User: The target is a T2SS substrate NttA domain-containing protein from Gammaproteobacteria, possibly just one domain of it.

Target sequence: MVKYKNLVLTCLFLTLLTISAAPKGMPKDAWLKSFMPAEVAWHCNDPKSPIKNDFKGSLAECNSKVTQLFVSCTTSVKNVSIPDVLVSRQEAIKYGSIVGECIGAYYFGGDHLKMFNAAQQKT

Starting minibinder, 79 residues: MTKEEAKEKKEQLLIIADSLKGQPNFDKLSEESKKFIIRVAFRALVADYTPEEKEALKGAIADDEDKLFAEVLDKVLSE

Folding the sequences together gives this model.
């Protein structure tokens, strides 16, 4: 009985820690939650989007593909390392650019991907 | 929510707006496309905010005037 009470209290503390007076900036999880739907909407709905104009499926299929690329670019792509907290607007511009370029690079492949990888190697 | 906490949440919204602006070709979009894309991001972020948090955040907009940011955020918070 006491063990389950301690587990509940631990979960409450973890929740409170994520809500408490947080460090200056934007937590990565909140950034991903808001940035991803905007990316998907842009790439799949904007009439000037290169992906929209290339993609040969339905809107739902485009949304799924771009979501998959977003998730890969923010979790698995080796040279894209998003900080746990974005602490400045300059970091926001930087990582917005990196993720946007990553999505395009992995969608089109070939020279796009080579150029993206070369750019990320130059820290 | 304190005034300092409202300013921190406003900074988060500025950070997400800047993330979108940092992407290639964002500056070439129409004003309506820019507003649409930022609005999608703001809705996703504020979806879990309480009415009290939304009201405090409205008060914080008047402190820093970015007209595109303020217009889009005010619209999202009034939904």
């Amino acid at each position: 009985m006491v063990k389950y009470k301690n587990l509940v209290l631990t979960c409450l503390f973890l929740t409170l820690l994520t809500i408490s007076a947080a460090p200056k900036g934007m937590p990565k999880d909140a950034w991903l939650k808001s940035f991803m739907p905007a990316e998907v909407a842009w790439h799949c709905n904007d009439p000037k989007s290169p992906i929209k104009n290339d993609f040969k499926g339905s809107l739902a299929e485009c949304n799924s593909k771009v979501t998959q690329l977003f998730v890969s670019c923010t979790t698995s792509v080796k040279n894209v390392s998003i900080p746990d907290v974005l602490v400045s607007r300059q970091e926001a511009i930087k990582y917005g650019s990196i993720v946007g370029e990553c999505i395009g690079a992995y969608y089109f492949g070939g020279d796009h991907l080579k150029m993206f990888n070369a750019a990320q190697q130059k820290t | 929510m304190t005034k300092e906490e409202a300013k921190e949440k406003k900074e988060q919204l500025l950070i997400i707006a800047d993330s979108l602006k940092g992407q290639p070709n964002f500056d070439k979009l129409s004003e309506e496309s820019k507003k649409f894309i930022i609005r999608v991001a703001f809705r996703a972020l504020v979806a879990d905010y309480t009415p009290e948090e939304k009201e405090a955040l409205k008060g914080a907009i008047a402190d820093d005037e970015d007209k595109l940011f303020a217009e889009v955020l005010d619209k999202v918070l009034s939904e």

Where does it sit?

Expert: Binder helix 1 lies against target M26, W31 and F35 and reaches R89 and A92. Helix 2 follows the target helix from K33 to W42, and the loop between them meets target E39 and W42. All structures and binding outcomes here are computed predictions, not measurements. Each mutant is compared with the reference, the best design so far.

User: Does Q12A+I37Y favour binding or disfavour it?

Expert: Disfavours it, the prediction says. In helix 1, A12 loses glutamine's hydrogen bond to the backbone of target G25. In helix 2, Y37 gains one to target D46, but binder Q23 and F26 leave target W42, perhaps displaced by the ring.

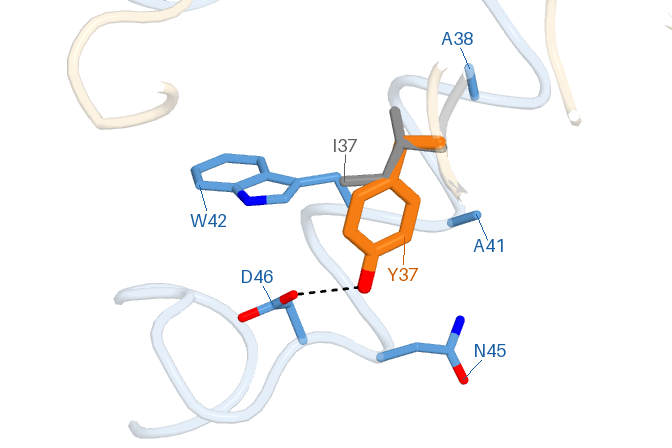
I37Y near target A41, W42 and D46, with the old side chain gray, the new one orange and target residues blue. Only one of the repeated predictions is pictured each time, with dashes for its possible hydrogen bonds; the text goes by what most predictions agree on, which may be fewer bonds.

User: True or false: Q12M+A44R would outperform the reference.

Expert: False, it is predicted to underperform. M12 keeps touching target M26 but gives up the hydrogen bond. R44, in helix 2, spreads from target S34 to K33 and P37, putting a positive charge beside a lysine, which may be unfavourable.

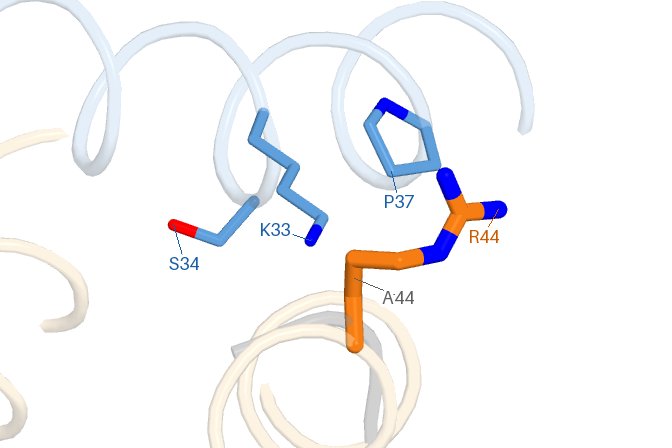
A44R beside target K33, S34 and P37.

User: Is L20G+A41N predicted to strengthen or weaken binding?

Expert: To weaken it greatly, with no reliable placement of the binder. Glycine removes the leucine that rested on target F35 and A38 and may loosen helix 1. Asparagine adds polar bulk where helix 2 meets target S34.

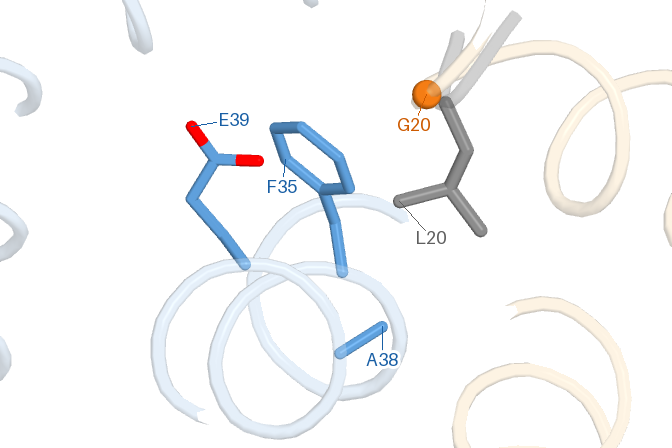
L20G with target F35, A38 and E39.

User: Is E8Y+F36Y+A44S better, worse or a tie?

Expert: A predicted tie, so the reference stays. Y8 brings an idle helix 1 position onto target P23 and K24. In helix 2, Y36 keeps target A41 and adds N45, while S44 stays on target S34. Binder Q23 and F26 slip off target W42, possibly offsetting the gains.

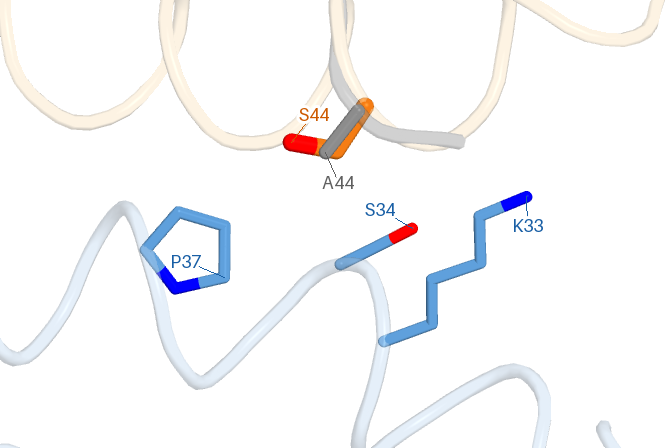
A44S next to target K33, S34 and P37.

User: Is I15F+S19A+A44I a stronger binder than the reference?

Expert: No, far weaker in the model. In helix 1, F15 leaves target G25 and spreads toward V87, S88 and R89. A19 lacks the hydroxyl that hydrogen-bonded to target W31 and the backbone of A92, a plausible cost. I44 adds bulk against target K33 and P37.

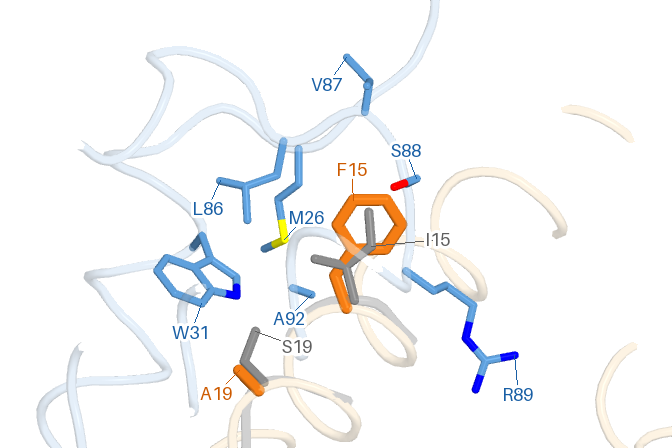
I15F and S19A among target M26, W31, L86, R89 and A92.

User: What about V40W+A44W: tighter, looser or the same?

Expert: Much looser, by prediction, and the docking is too uncertain to read contacts from. Binder V40 sat against target P37, A38 and A41, and binder A44 against target S34. Two tryptophans probably cannot fit where the helices run so close.

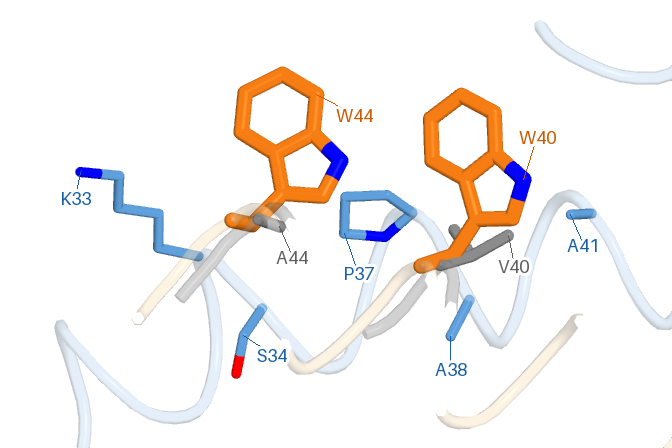
V40W and A44W facing target S34, P37, A38 and A41.

User: Would L29F+I37L+V40T help binding or hurt it?

Expert: It is expected to hurt. F29, in the loop, still meets target W42, and L37 adds target A41 to its W42 contact. T40 loses target A41 and brings a hydroxyl to a nonpolar patch, which may be the problem.

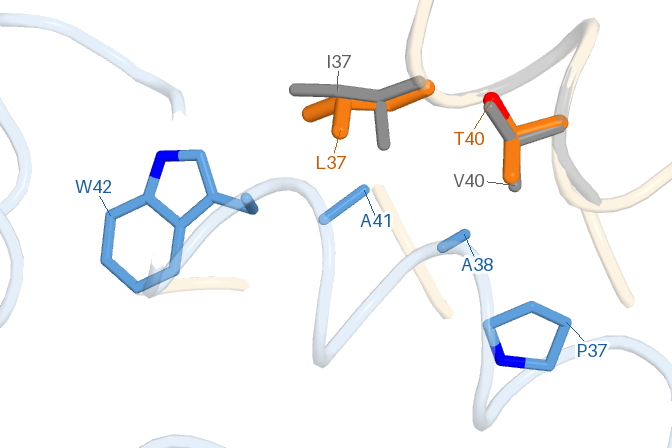
V40T and I37L against target P37, A38, A41 and W42.

User: True or false: L20Q+L45I would beat the reference.

Expert: False, it is modelled to fall behind. Q20 keeps target F35 but loses A38, and its amide seems ill suited to that oily surface. I45, in helix 2, adds target S34 to M26, while binder I16 loses target W31 and F35.

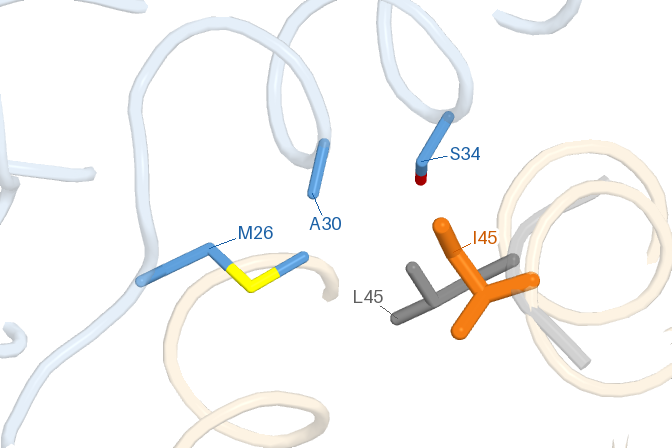
L45I near target M26, A30 and S34.

User: Should I15F+L20Y+G22S strengthen or weaken binding?

Expert: The prediction is that it weakens it. Y20 adds target W42 and hydrogen bonds to E39, and S22, at the end of helix 1, settles on target I93. But F15 again leaves target G25, and binder S19 loses its bond to target W31. The larger rings may unseat the helix.

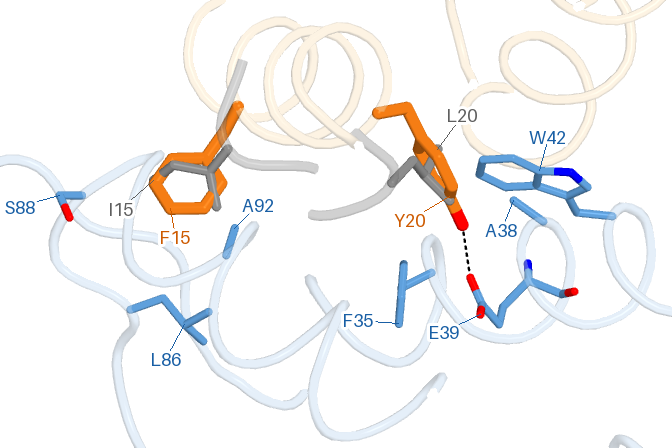
I15F and L20Y with target F35, E39, W42, L86 and A92.

User: How would you tag G22W+Q23S+A41K: better, worse or tie?

Expert: Far worse as computed, with no trustworthy complex. Binder G22 only grazed target I93 and S97, while Q23 hydrogen-bonded to target E39 and lay on F35, W42 and G96. Serine may be too short to replace it, and K41 may crowd target S34.

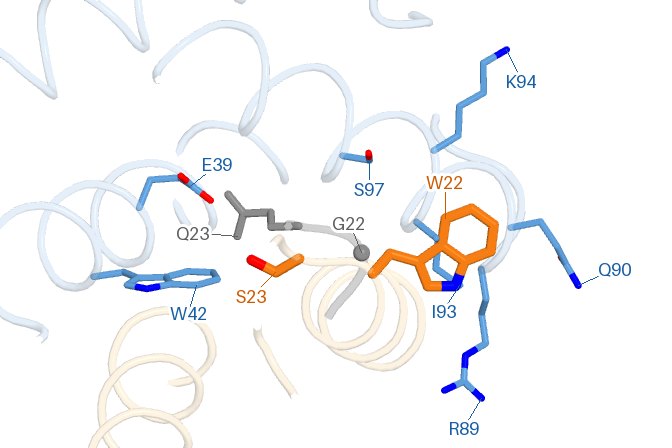
Q23S and G22W, laid onto the earlier design's pose, near target E39, W42, I93 and S97.

User: Does G22F+Q23T+I37T bind more strongly than the reference?

Expert: No, it is predicted to be equivalent and is not carried forward. F22 rests on target I93, with its backbone bonding to S97. T23 preserves the hydrogen bond to target E39, and T37 touches target A38 and W42. So position 22 can take a ring, at least in this combination.

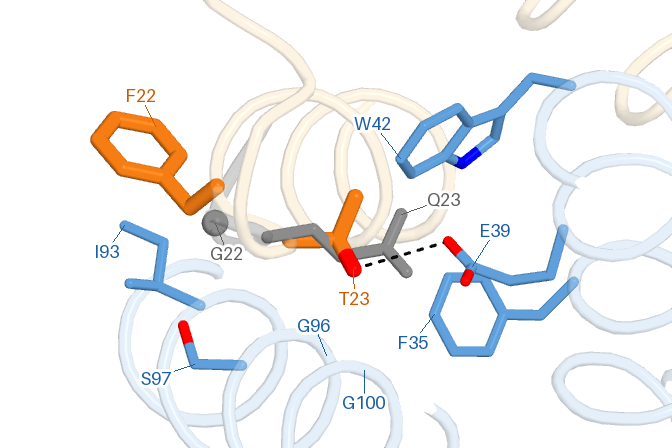
Q23T and G22F with target E39, W42, I93 and S97.

User: What is the verdict on E11W+A41N?

Expert: Much looser predicted binding. W11 reaches target G25 and V87 from helix 1, where glutamate had no lasting contact. N41 shifts from target S34 to A38, and binder L20 loses target F35. The extra bulk at 41 may be wedging the surfaces apart.

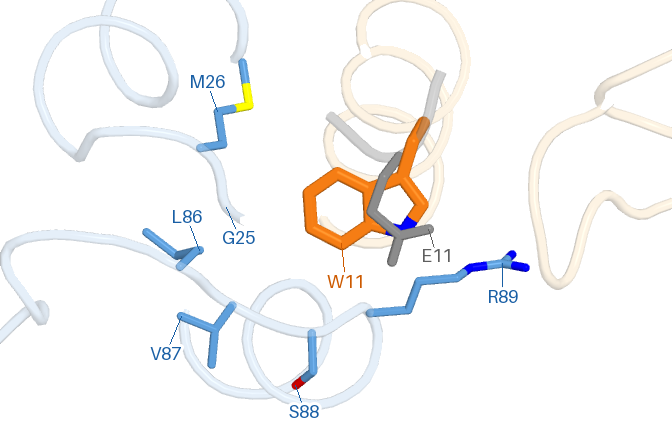
E11W near target G25, M26 and V87.

User: Is K28R+F36V+I37A favourable for binding or unfavourable?

Expert: Strongly unfavourable, according to the model. R28, in the loop, bonds to target K48 through its backbone. But V36 no longer reaches target A41, and A37 loses target W42, as do binder Q23 and F26. Shrinking both helix residues probably strips away nonpolar cover.

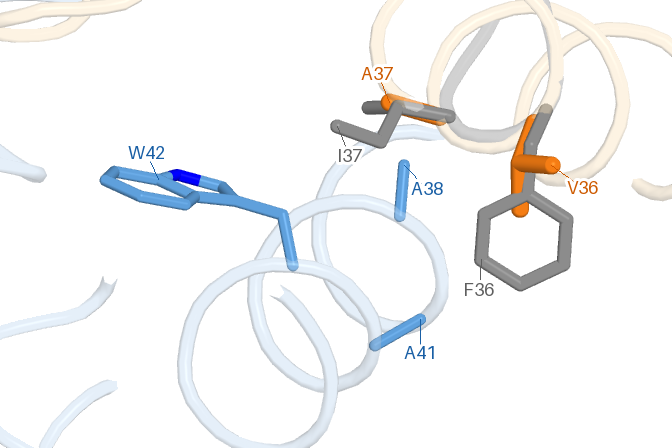
I37A and F36V opposite target A38, A41 and W42.

User: True or false: A41V+L45I would outdo the reference.

Expert: False, it is expected to do far worse. I45 stays on target M26. V41 touches target A38 as well as S34, while binder L20 loses target A38. Even valine may be too large here.

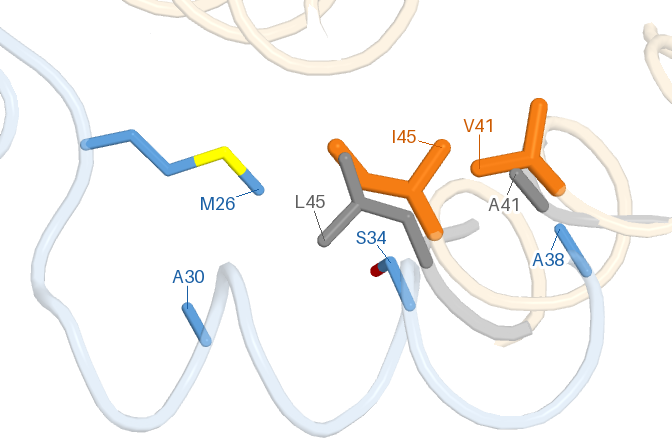
L45I and A41V with target M26, S34 and A38.

User: Does Q23K+A44K+L45V strengthen or weaken predicted binding?

Expert: It weakens it sharply. K23 forms a salt bridge with target E39 but leaves F35 and G96, and K44 stays on target S34. The shorter V45 loses target M26, and binder I16 loses target W31, S34 and F35. The new charge pair apparently cannot repay that packing.

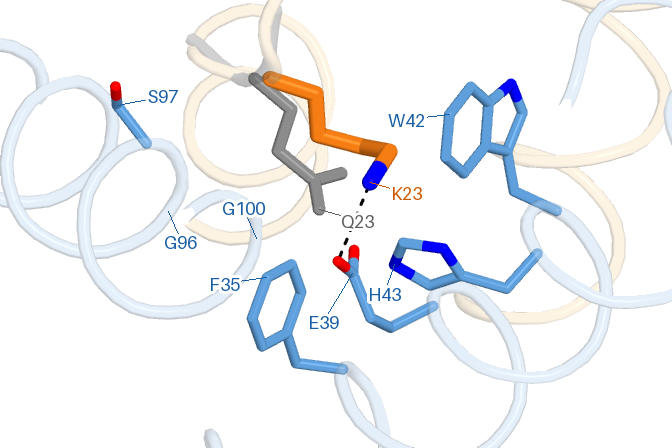
Q23K near target F35, E39 and W42.

User: Better, worse or tie for I16L+D18W+I37L?

Expert: Better in the prediction, so it becomes the reference. In helix 1, L16 keeps target M26, S34 and F35 but leaves W31. W18 gives up aspartate's salt bridge with target R89 yet still lies against it, and aromatic rings often pair well with arginine. L37 adds target A41, and binder E11 replaces Q12 in bonding to the backbone of target G25. No single mutation can take the credit.

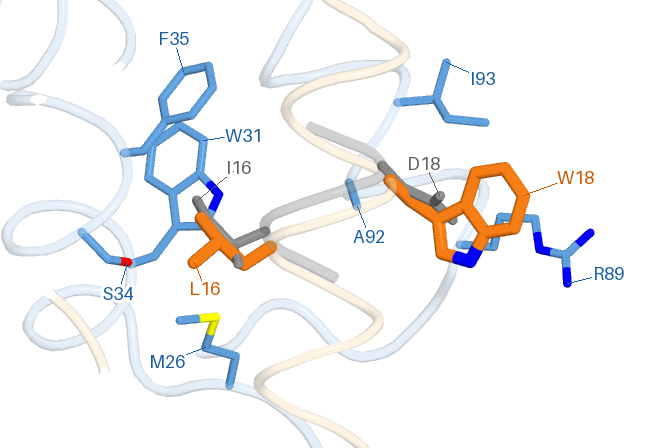
I16L and D18W with target M26, W31, F35 and R89.

User: Is A41H+E65Q stronger than this new reference?

Expert: No, it is modelled as much weaker. H41 hydrogen-bonds to the backbone of target S34, and Q65, in a later loop, moves onto target R89. However, binder E11 and I15 lose target G25. Enlarging position 41 again seems to disturb the fit.

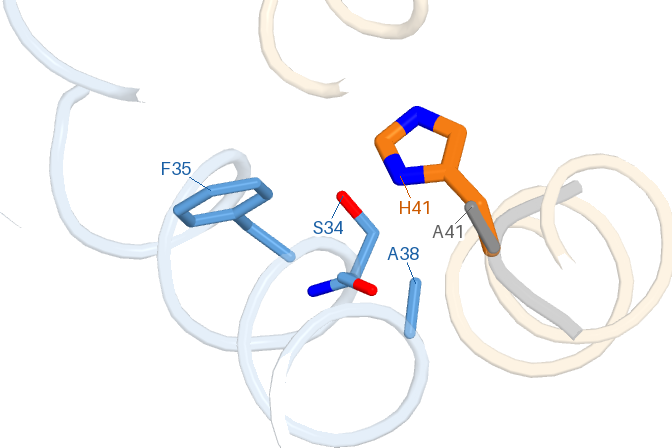
A41H against target S34, F35 and A38.

User: Would L37I+L68I bind tighter, looser or the same?

Expert: Tighter, as computed, making it the reference. The restored I37 keeps target W42 and drops A41, while binder F36 gains target N45. Position 68, in helix 4, has no stable target contact before or after. The contacts do not clearly explain the gain.

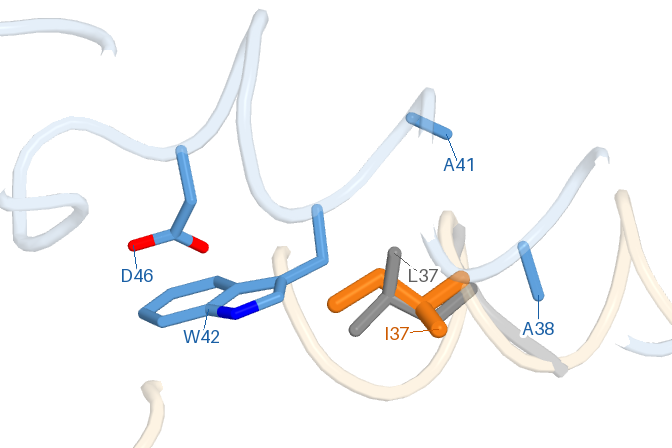
L37I near target A38, A41 and W42.

User: Does F36I+A44I favour binding or disfavour it?

Expert: It is predicted to disfavour it, leaving the reference unchanged. I36 loses phenylalanine's contacts with target A41 and N45. I44 extends to target K33 and P37, and the salt bridge between binder D48 and target K33 disappears, perhaps through crowding.

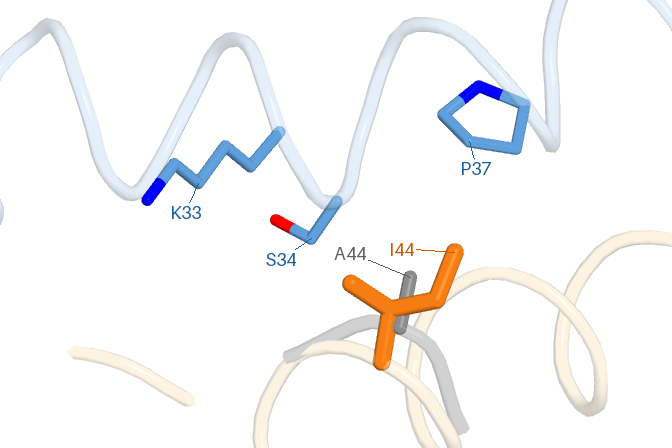
A44I alongside target K33, S34 and P37.

User: Which design is best overall?

Expert: The one carrying I16L+D18W+L68I, with position 37 back at isoleucine. Its interface is confidently modelled, and it is predicted to bind far better than the start.

Final sequence: MTKEEAKEKKEQLLILAWSLKGQPNFDKLSEESKKFIIRVAFRALVADYTPEEKEALKGAIADDEDKIFAEVLDKVLSE

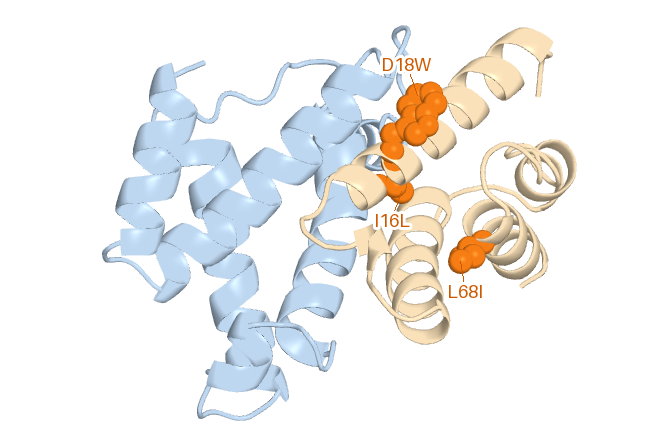
The final complex, with the target pale blue, the binder pale orange and side chains that differ from the start as orange spheres.

User: What does this target want from a binder?

Expert: The predictions favour a close, largely nonpolar fit, though mutations came in groups, so single-position preferences are inferences.

On binder helix 1, they favour aliphatic I15, L16 and L20 over the target's M26, L86 and F35 surface, a small hydroxyl at S19 for target W31, and W18 against target R89. In the loop, they favour glutamine or threonine at 23 to bond with target E39, and L29 on target W42.

On helix 2, they favour an aromatic at 36 for target A41 and N45, a mid-sized residue such as isoleucine at 37 for target W42, and compact V40 on target P37 and A38. Leucine at 45 covers target M26, and nearby D48 pairs with target K33.

Above all, they favour keeping binder 41 and 44 small. Every mutant replacing A41 fares far worse, and at 44 only serine appears without a predicted loss. They also argue against phenylalanine at 15, shortening 36 or 45, and gaining contacts at the expense of the existing packing.